Designing a small binder for RraB

A tryptophan sits on a strand near the end of our target, the ribonuclease E inhibitor RraB from Sphingomonas. The starting design, a 63-residue minibinder, pairs its third strand with that stretch of backbone and also reaches a neighbouring helix and an acidic loop. All structures here are computer models, and every binding outcome is a prediction drawn from them rather than a measurement.

Target: MPNQPNTPIDEARFEAEWEQDQELLAQLAANGDVATIARTVDVSFIGREQALEVLAEAAEDLGFEFGQFVPDEDAEEEGQWRLDLDIVQTIEPEAVKALTRKCLEIEATYSGVEYDGWGCMATTGAND

Starting binder: EVKIIIFDLNDKTEEEVREEFEEKIKEFKKEGKGKKPIVIVRLNEDETYFGSGPRRSFFRFLR

Predicted starting complex, target first:
């Protein structure tokens, strides 16, 4: 049964993820990304197929759209899958912090599910 | 501290991209015990994908 995304998280893990998020944001900014423009942001979760199926069924209620659900070809262990979920939002610092915290709450709530980062297309506004 | 892996997909087939990605991720895992990589993928002149971790999300945008 899915739980609410408010499950307490490991704050040290959040700080580690936020540190990496800041580097990702810096790379986007160096490419000319305009953080205030909403774009599709994907988040990734890894785990066993059955564990990820539970999350996938709850994704819409959690505010995400389905992206893809595939075997994790880069995993050392067999049977690892990857679930990508999409959300349309900006990547301003507070929006990214909130997203990362939400994903870690999901990891803490859904047994066998691990959060594995986010990504997006650079959005410059140049073709606006 | 943070490892950055950059791909340029211009003029490559999907098969070539998959092979190159697998090789670079394998090399990253051999060389580093650091945190997740940042992956930067230039899909074409106008589109560049940025992500954390060894992600294949950008494959949805090929073709």
């Amino acid at each position: 049964m899915p739980n609410q995304p408010n499950t307490p998280i490991d704050e040290a893990r959040f700080e580690a993820e936020w540190e990496q998020d800041q580097e990702l944001l810096a790379q986007l900014a160096a490419n000319g990304d305009v953080a205030t423009i909403a774009r599709t942001v994907d988040v990734s979760f890894i785990g066993r197929e059955q564990a990820l199926e539970v999350l996938a069924e709850a994704a819409e209620d959690l505010g995400f759209e389905f992206g893809q659900f595939v075997p994790d070809e880069d995993a050392e262990e067999e049977g690892q899958w990857r679930l990508d979920l999409d959300i349309v939002q900006t990547i301003e610092p507070e929006a990214v912090k909130a997203l990362t915290r939400k994903c870690l709450e999901i990891e803490a709530t859904y047994s066998g599910v691990e959060y594995d980062g986010w990504g997006c297309m650079a959005t410059t506004g140049a073709n606006d | 501290e943070v490892k950055i892996i950059i791909f340029d997909l211009n003029d490559k087939t999907e098969e070539e991209v998959r092979e190159e990605f697998e090789e670079k991720i394998k090399e990253f895992k051999k060389e580093g015990k650091g945190k997740k990589p940042i992956v930067i993928v230039r899909l074409n002149e106008d589109e560049t994908y940025f992500g954390s971790g060894p992600r294949r999300s950008f494959f949805r945008f090929l073709r």

Each trial makes substitutions in the best binder so far, the incumbent, and is compared with it. Residues belong to the binder unless marked as the target's.

Does Lys35Thr + Ile38Lys + Pro54Val damage the interface? Ile38, on the second strand, rests against target Glu23 and Leu24, while loop residues Lys35 and Pro54 only graze the target.

Result: Yes, predicted binding suffers. Lys38 keeps those contacts and hydrogen-bonds to the backbone of target Gln20, but holding a charge against a leucine may cost more than that bond repays.

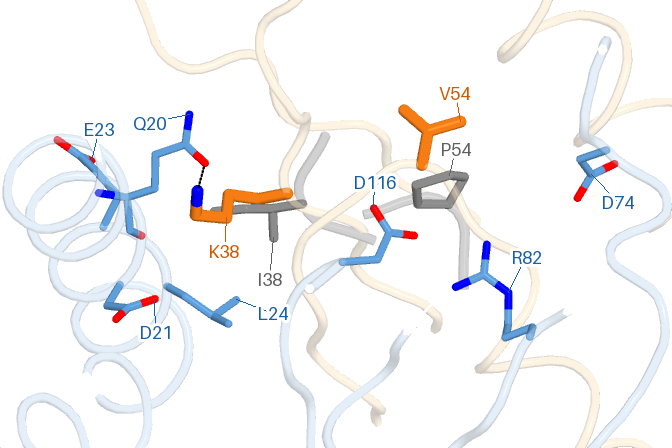
Ile38Lys + Pro54Val near target Gln20, Leu24 and Arg82, with old side chains gray, new ones orange and target residues blue. Only one of the repeated predictions is pictured each time, with dashes for its possible hydrogen bonds; the description keeps to bonds found in a majority of the models.

Does Thr48Pro + Tyr49Lys + Arg55His tighten or loosen the modelled complex? On the third strand, Thr48 pairs with target Ala122 and Tyr49 covers target Gly119, Cys120 and Met121. Tyr49 and loop residue Arg55 both bond to target Asp42.

Result: It loosens the modelled complex greatly, leaving no reliable pose. Proline lacks the backbone hydrogen used in strand pairing, and losing the tyrosine ring and arginine salt bridge probably adds to the damage.

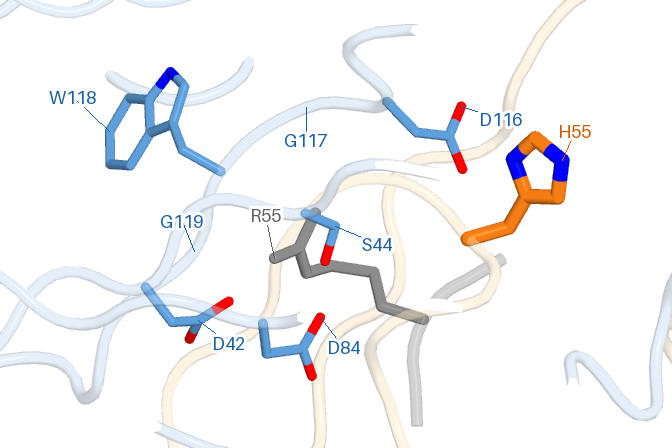
Arg55His overlaid on the earlier design's pose, near target Asp42 and Trp118.

Weaker or stronger: the binder with Gly32Asn + Phe50Leu + Gly51Phe? Third-strand Phe50 lies against target Gln27, Leu28, Asn31 and Ala122. Gly51 brushes target Leu24 and Trp118, and loop residue Gly32 makes no lasting contact.

Result: Stronger, by prediction, and this becomes the incumbent. Leu50 keeps those neighbours except target Asn31, while Phe51 still makes only light contact. Leucine may fit better, or replacing glycine may steady the strand.

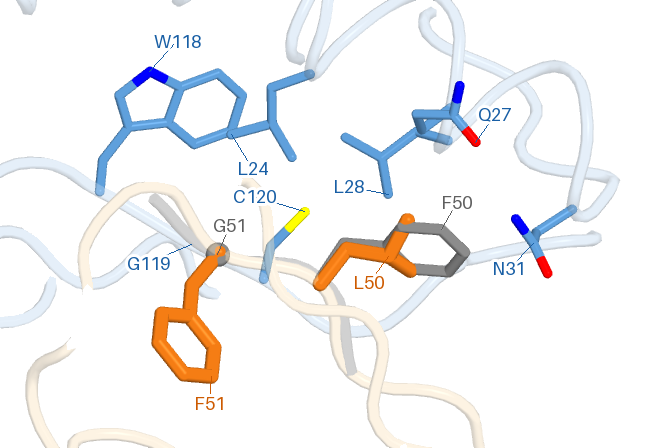
Phe50Leu + Gly51Phe beside target Leu24, Gln27, Leu28 and Trp118.

What is the predicted effect of Glu22Phe + Glu47Gln + Arg56Phe on binding? Glu22, in the first helix, has no steady partner. Third-strand Glu47 touches target Met121, and loop residue Arg56 forms salt bridges with target Glu73 and Asp74.

Result: None to speak of, so the incumbent stays. The salt bridges vanish and Gln47 draws back, but Phe22 settles against the same acidic pair, perhaps compensating.

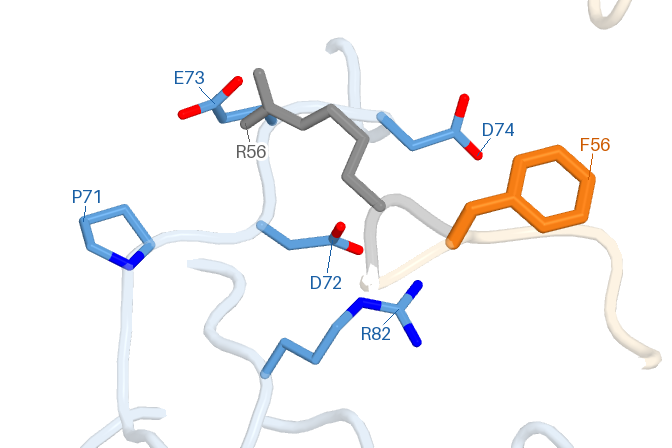
Arg56Phe near target Glu73, Asp74 and Arg82.

Is the interface harmed by Ile38Ala + Leu50Asp + Arg60Lys? Ile38 and Leu50 both press against the target helix, and Arg60, in the second helix, pairs with target Asp86.

Result: Yes, predicted binding suffers badly, and the binder cannot be placed with confidence. Alanine probably leaves a gap, while aspartate would bring a charge up against target Leu28.

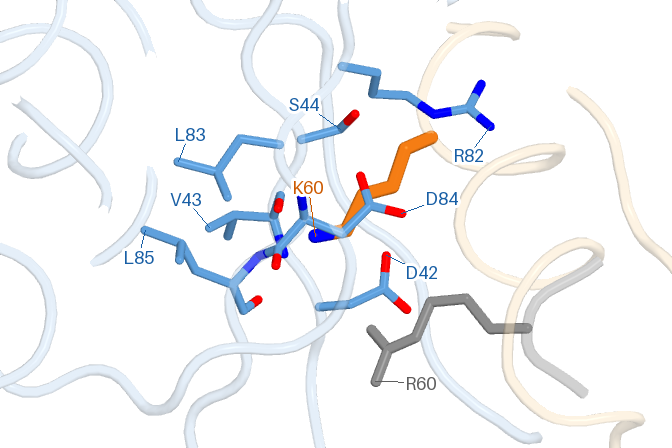
Arg60Lys overlaid on the earlier design's pose, near target Asp42 and Asp84.

In the model, does Thr48Val + Ser52Asp + Pro54Leu tighten or loosen the complex? Thr48 and Ser52 pair through their backbones with target Ala122 and Trp118, respectively. Ser52 also bonds to target Gln20, and Pro54 skims target Asp74.

Result: It tightens the modelled complex, and all three substitutions carry forward. The pairing survives, and Asp52 nestles against target Gln20, Leu24 and Gly117, despite nearby negative charges on target Glu17 and Asp21. That packing, or valine's preference for strands, may explain the gain.

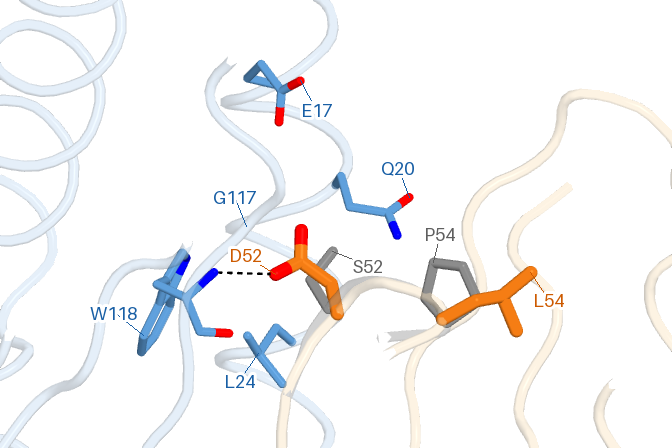
Ser52Asp + Pro54Leu with target Glu17, Gln20, Leu24 and Trp118.

Is the binder weaker or stronger with Val2Ile + Asn10Ile + Arg56Lys? All three sit in loops: Val2 touches target Glu23, Asn10 has no regular contact, and Arg56 bridges target Glu73 and Asp74.

Result: Neither, in the prediction, and the incumbent remains. Ile2 adds target Gln20 while Lys56 lets go of target Glu73, so a gain and a loss may cancel.

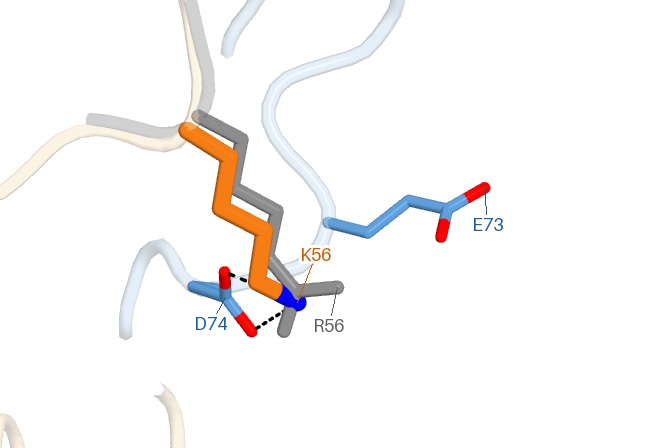
Arg56Lys beside target Glu73 and Asp74.

What verdict describes the computed effect of Ile38Val + Leu43Phe? On the second strand, Ile38 meets target Glu23 and Leu24, and Leu43 meets target Met121.

Result: None, or near enough, and neither substitution is kept. Both new residues retain the old partners, and Val38 also reaches target Gln27. These positions seem to tolerate modest changes in hydrophobic shape.

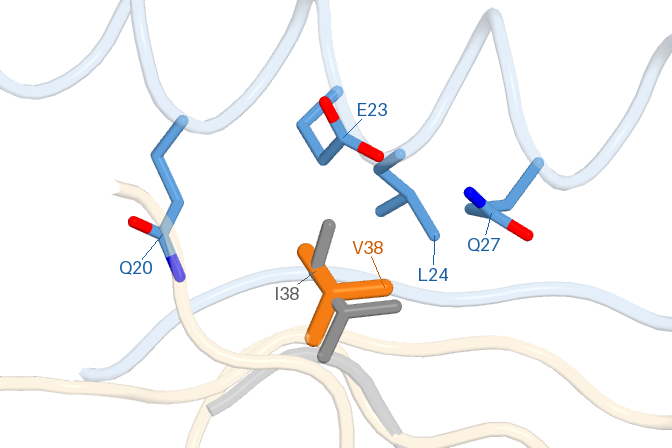
Ile38Val beside target Glu23, Leu24 and Gln27.

Would Leu50Glu + Phe61Met damage the interface? Leu50 sits against target Gln27 and Leu28, and Phe61, in the second helix, against target Met121.

Result: Yes, binding is expected to suffer severely. Met61 preserves its contact, and Glu50 even adds hydrogen bonds to target Asn31 and the backbone of target Leu28. The likely cost is pulling a carboxylate out of water, though Lys36 also loses its bonds to target Glu17 and Gln20.

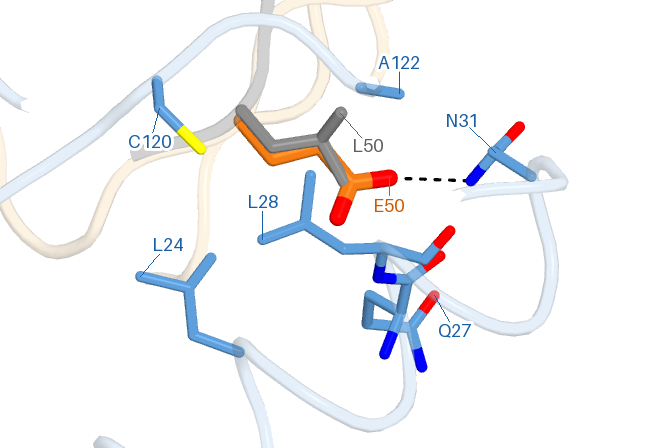
Leu50Glu among target Gln27, Leu28 and Asn31.

Is the complex tighter or looser with Leu50Lys + Arg60Gln + Phe61His? Leu50 contacts the target helix, Arg60 pairs with target Asp86, and Phe61 leans on target Met121.

Result: Far looser, by prediction, with no trustworthy pose to inspect. A positive charge at position 50 may be as unwelcome as a negative one, although the other substitutions could contribute.

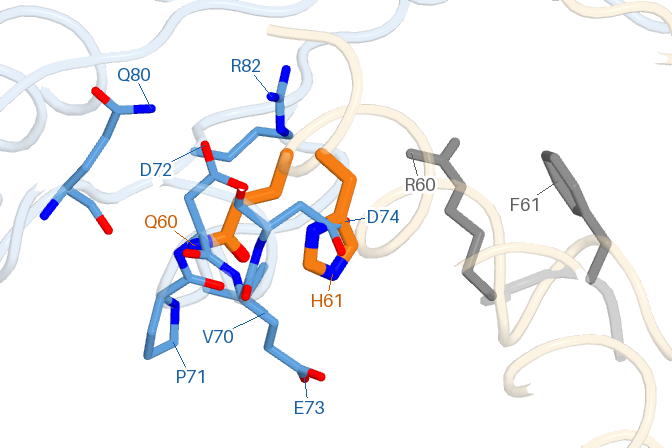
Arg60Gln + Phe61His overlaid on the earlier design's pose, near target Glu73, Asp74 and Arg82.

Weaker or stronger: the binder with Val2Ile + Arg60Lys? Val2 rests on target Glu23, and Arg60 holds its salt bridge to target Asp86.

Result: Stronger in the model, making this the incumbent. Ile2 spreads across target Glu19, Gln20 and Glu23, while Lys60 gives up the bridge. Elsewhere, Phe21 meets target Asp74 and Glu47 meets target Met121. Broader packing may help, but Val2Ile brings no net gain alongside Asn10Ile + Arg56Lys, so it cannot take sole credit.

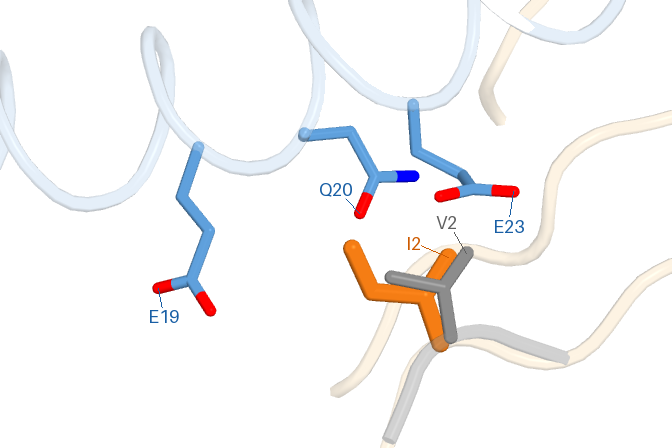
Val2Ile beside target Glu19, Gln20 and Glu23.

How does Glu47Asp + Val48Thr + Leu50Phe affect binding? These third-strand residues contact target Met121, the backbone of target Ala122, and target Gln27 and Leu28, respectively.

Result: Decline, and the predicted drop is large. Phe50 touches more of the target and strand pairing persists, but Phe21 and Lys29 lose hold of target Asp74. The bulkier ring may shift the binder, or aspartate and threonine may support the strand less well.

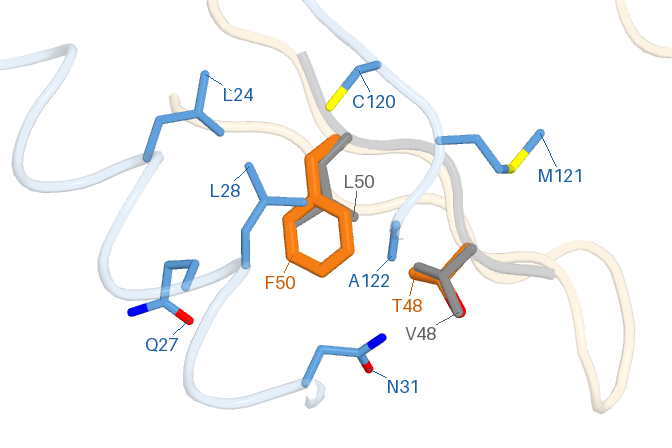
Val48Thr + Leu50Phe near target Leu28, Asn31 and Ala122.

Does Glu47Gly + Arg56Lys hurt the interface? Glu47 lies against target Met121, and Arg56 engages target Glu73 and Asp74.

Result: Yes, predicted binding falls sharply. Gly47 scarcely reaches the methionine, and Lys56 bridges only to target Glu73. Since an earlier trial tolerates Arg56Lys, suspicion falls on glycine, which may make the strand too flexible.

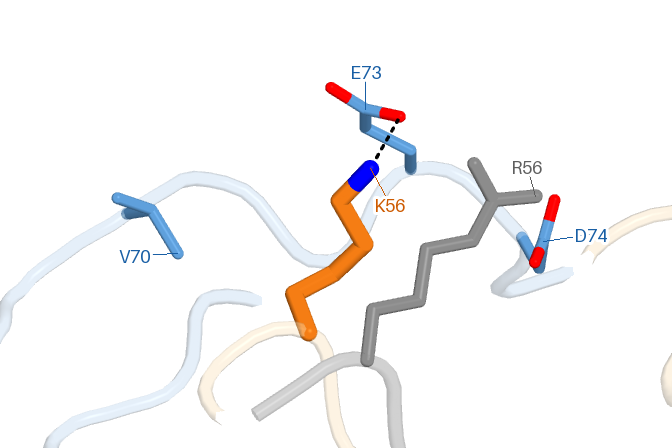
Arg56Lys near target Val70, Glu73 and Asp74.

Does Glu47Gly + Arg56Lys + Phe61Tyr tighten or loosen the complex? Glu47 and Arg56 start with the contacts just described, while Phe61 now only brushes target Met121.

Result: It loosens the modelled complex greatly. Lys56 pairs with target Asp74 this time, and Tyr61 just grazes target Asp42. Tyrosine offers no rescue, and glycine in the strand remains a plausible cause.

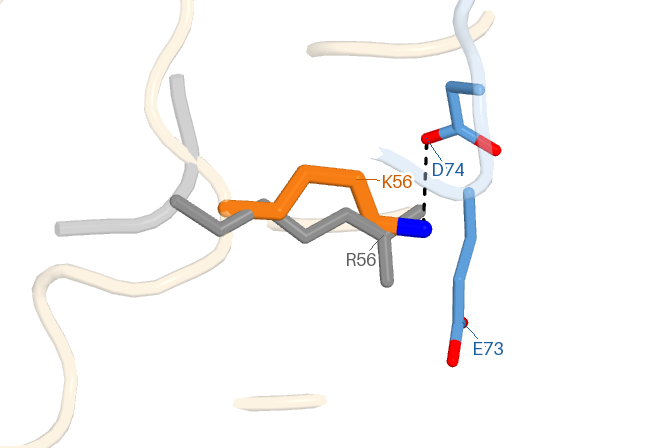
Arg56Lys with target Glu73 and Asp74.

Is binding weaker or stronger with Ile2Lys + Pro37Gln + Ile38Thr? Both isoleucines lie along the target helix, and the backbone of loop residue Pro37 bonds to target Gln20.

Result: Much weaker, by prediction. Lys2 gains a salt bridge to target Glu23, but Gln37 disengages and Thr38 trades target Glu23 and Leu24 for target Gln27. The new charge pair apparently cannot replace the lost packing and backbone bonding.

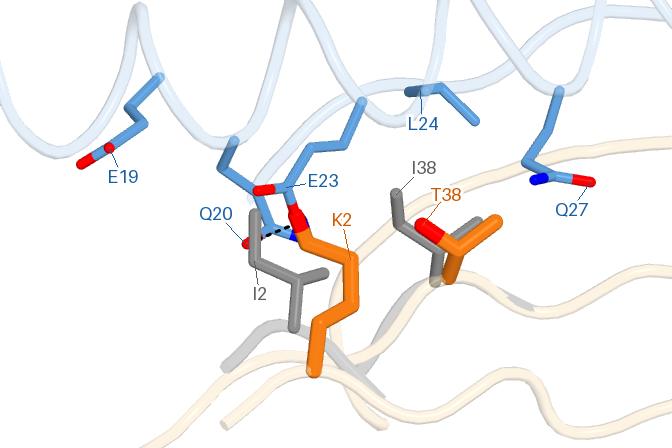
Ile2Lys + Ile38Thr along target Glu23, Leu24 and Gln27.

Which word sums up the effect of Ile2Arg + Ile38Ser + Phe61Tyr? Ile2 spans target Glu19, Gln20 and Glu23, Ile38 covers target Glu23 and Leu24, and Phe61 skims target Met121.

Result: Decline, a steep one in the model. Arg2 bonds to target Gln20 and Glu23, and Tyr61 rests on the methionine, but Ser38 hardly reaches target Leu24. Uncovering that leucine is a likely cost.

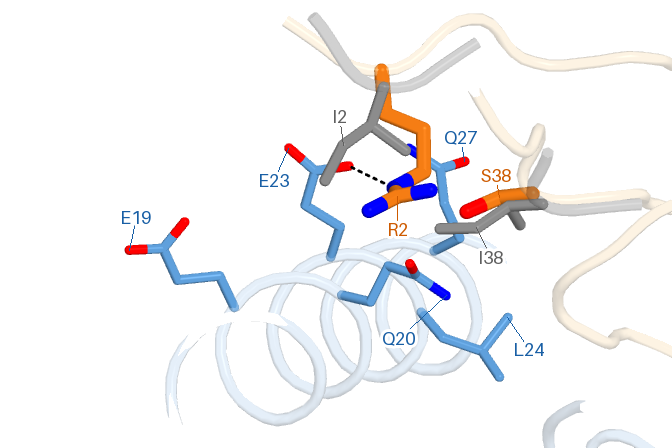
Ile2Arg + Ile38Ser along target Gln20, Glu23 and Leu24.

Would Lys36Ser + Leu50Lys harm the interface? Loop residue Lys36 forms a salt bridge with target Glu17, and Leu50 tucks against target Gln27 and Leu28.

Result: Yes, predicted binding suffers heavily, and no dependable arrangement emerges. This matches the other trials with a charge at position 50, though removing the salt bridge may matter too.

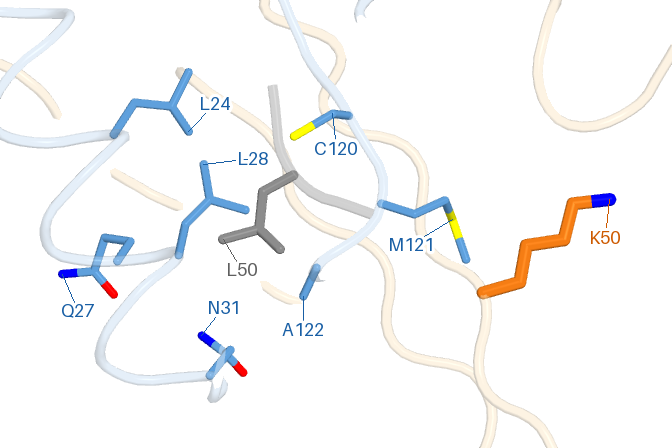
Leu50Lys overlaid on the earlier design's pose, near target Gln27 and Leu28.

In the model, does Phe21Arg + Ile38Asn + Arg55Lys tighten or loosen the complex? First-helix Phe21 touches target Asp74, and Ile38 the target helix. Arg55 links target Asp42 and the backbone of target Trp118.

Result: It loosens the modelled complex substantially. Arg21 pairs with target Asp74 as Arg56 loses that bridge, Asn38 puts a polar group against target Leu24, and Lys55 makes only a backbone bond to target Arg82. Lysine probably cannot reproduce arginine's branching network, though any of the three could contribute.

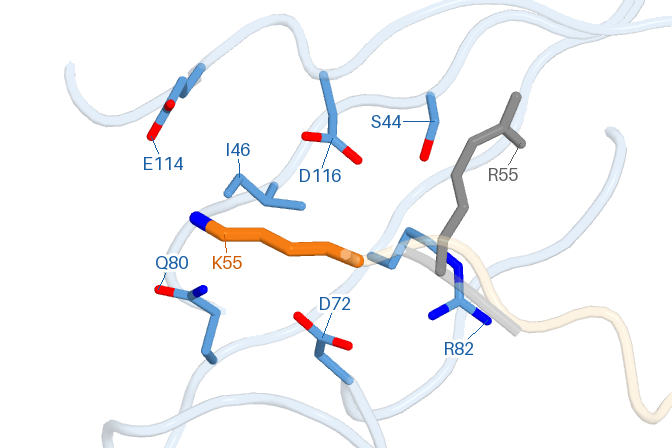
Arg55Lys near target Ser44, Arg82 and Asp116.

Weaker or stronger: the binder with Lys29Arg + Glu47Arg + Phe51Tyr? First-helix Lys29 bonds to the backbone of target Asp74, Glu47 touches target Met121, and Phe51 lightly brushes target Leu24 and Trp118.

Result: Neither, by prediction, so the incumbent stands. Those contacts persist, and Arg29 adds target Glu76. The tolerated charge reversal suggests that having a side chain at position 47 matters more than its charge.

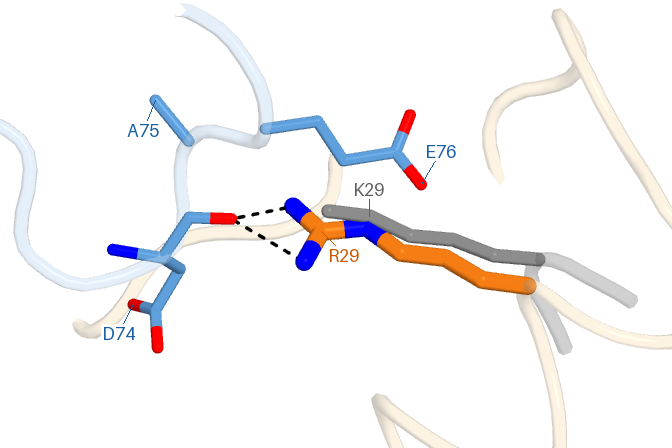
Lys29Arg beside target Asp74, Ala75 and Glu76.

The best design overall combines Gly32Asn + Phe50Leu + Gly51Phe, Thr48Val + Ser52Asp + Pro54Leu, and Val2Ile + Arg60Lys. It has a confidently modelled interface and is predicted to bind far better than the start.

Final binder: EIKIIIFDLNDKTEEEVREEFEEKIKEFKKENKGKKPIVIVRLNEDEVYLFDGLRRSFFKFLR

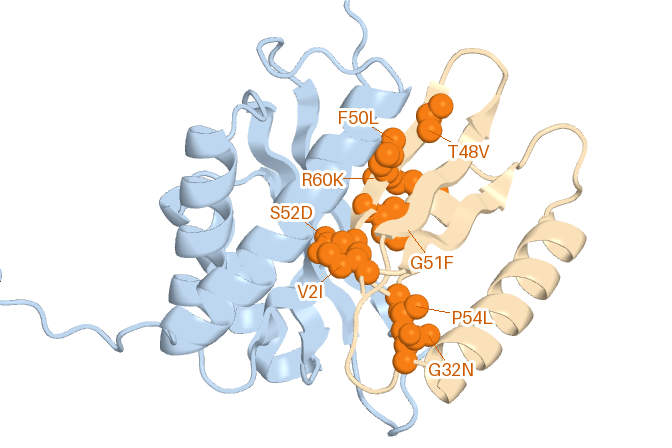
The whole final complex, with the target pale blue, the binder pale orange and side chains that differ from the start as orange spheres.

What does this target want? The predictions favor a firm strand whose positions 48, 50 and 52 pair with the backbone of target Ala122, Cys120 and Trp118, with Tyr49 lying over target Met121. Against the target helix they favor aliphatic side chains: leucine at 50, isoleucine or valine at 38, and isoleucine at 2. Positive residues meet the surrounding acids, with Arg55 at target Asp42, Lys36 at target Glu17, and the more replaceable Arg56 at target Glu73 and Asp74.

Because the substitutions come in groups, the warnings are inferences. The predictions argue against a charge at 50, polar residues at 38, glycine at 47, proline at 48, and replacing Arg55. Above all, they favor keeping hydrophobic cover on target Leu24 and Leu28 over trading it for extra hydrogen bonds or salt bridges.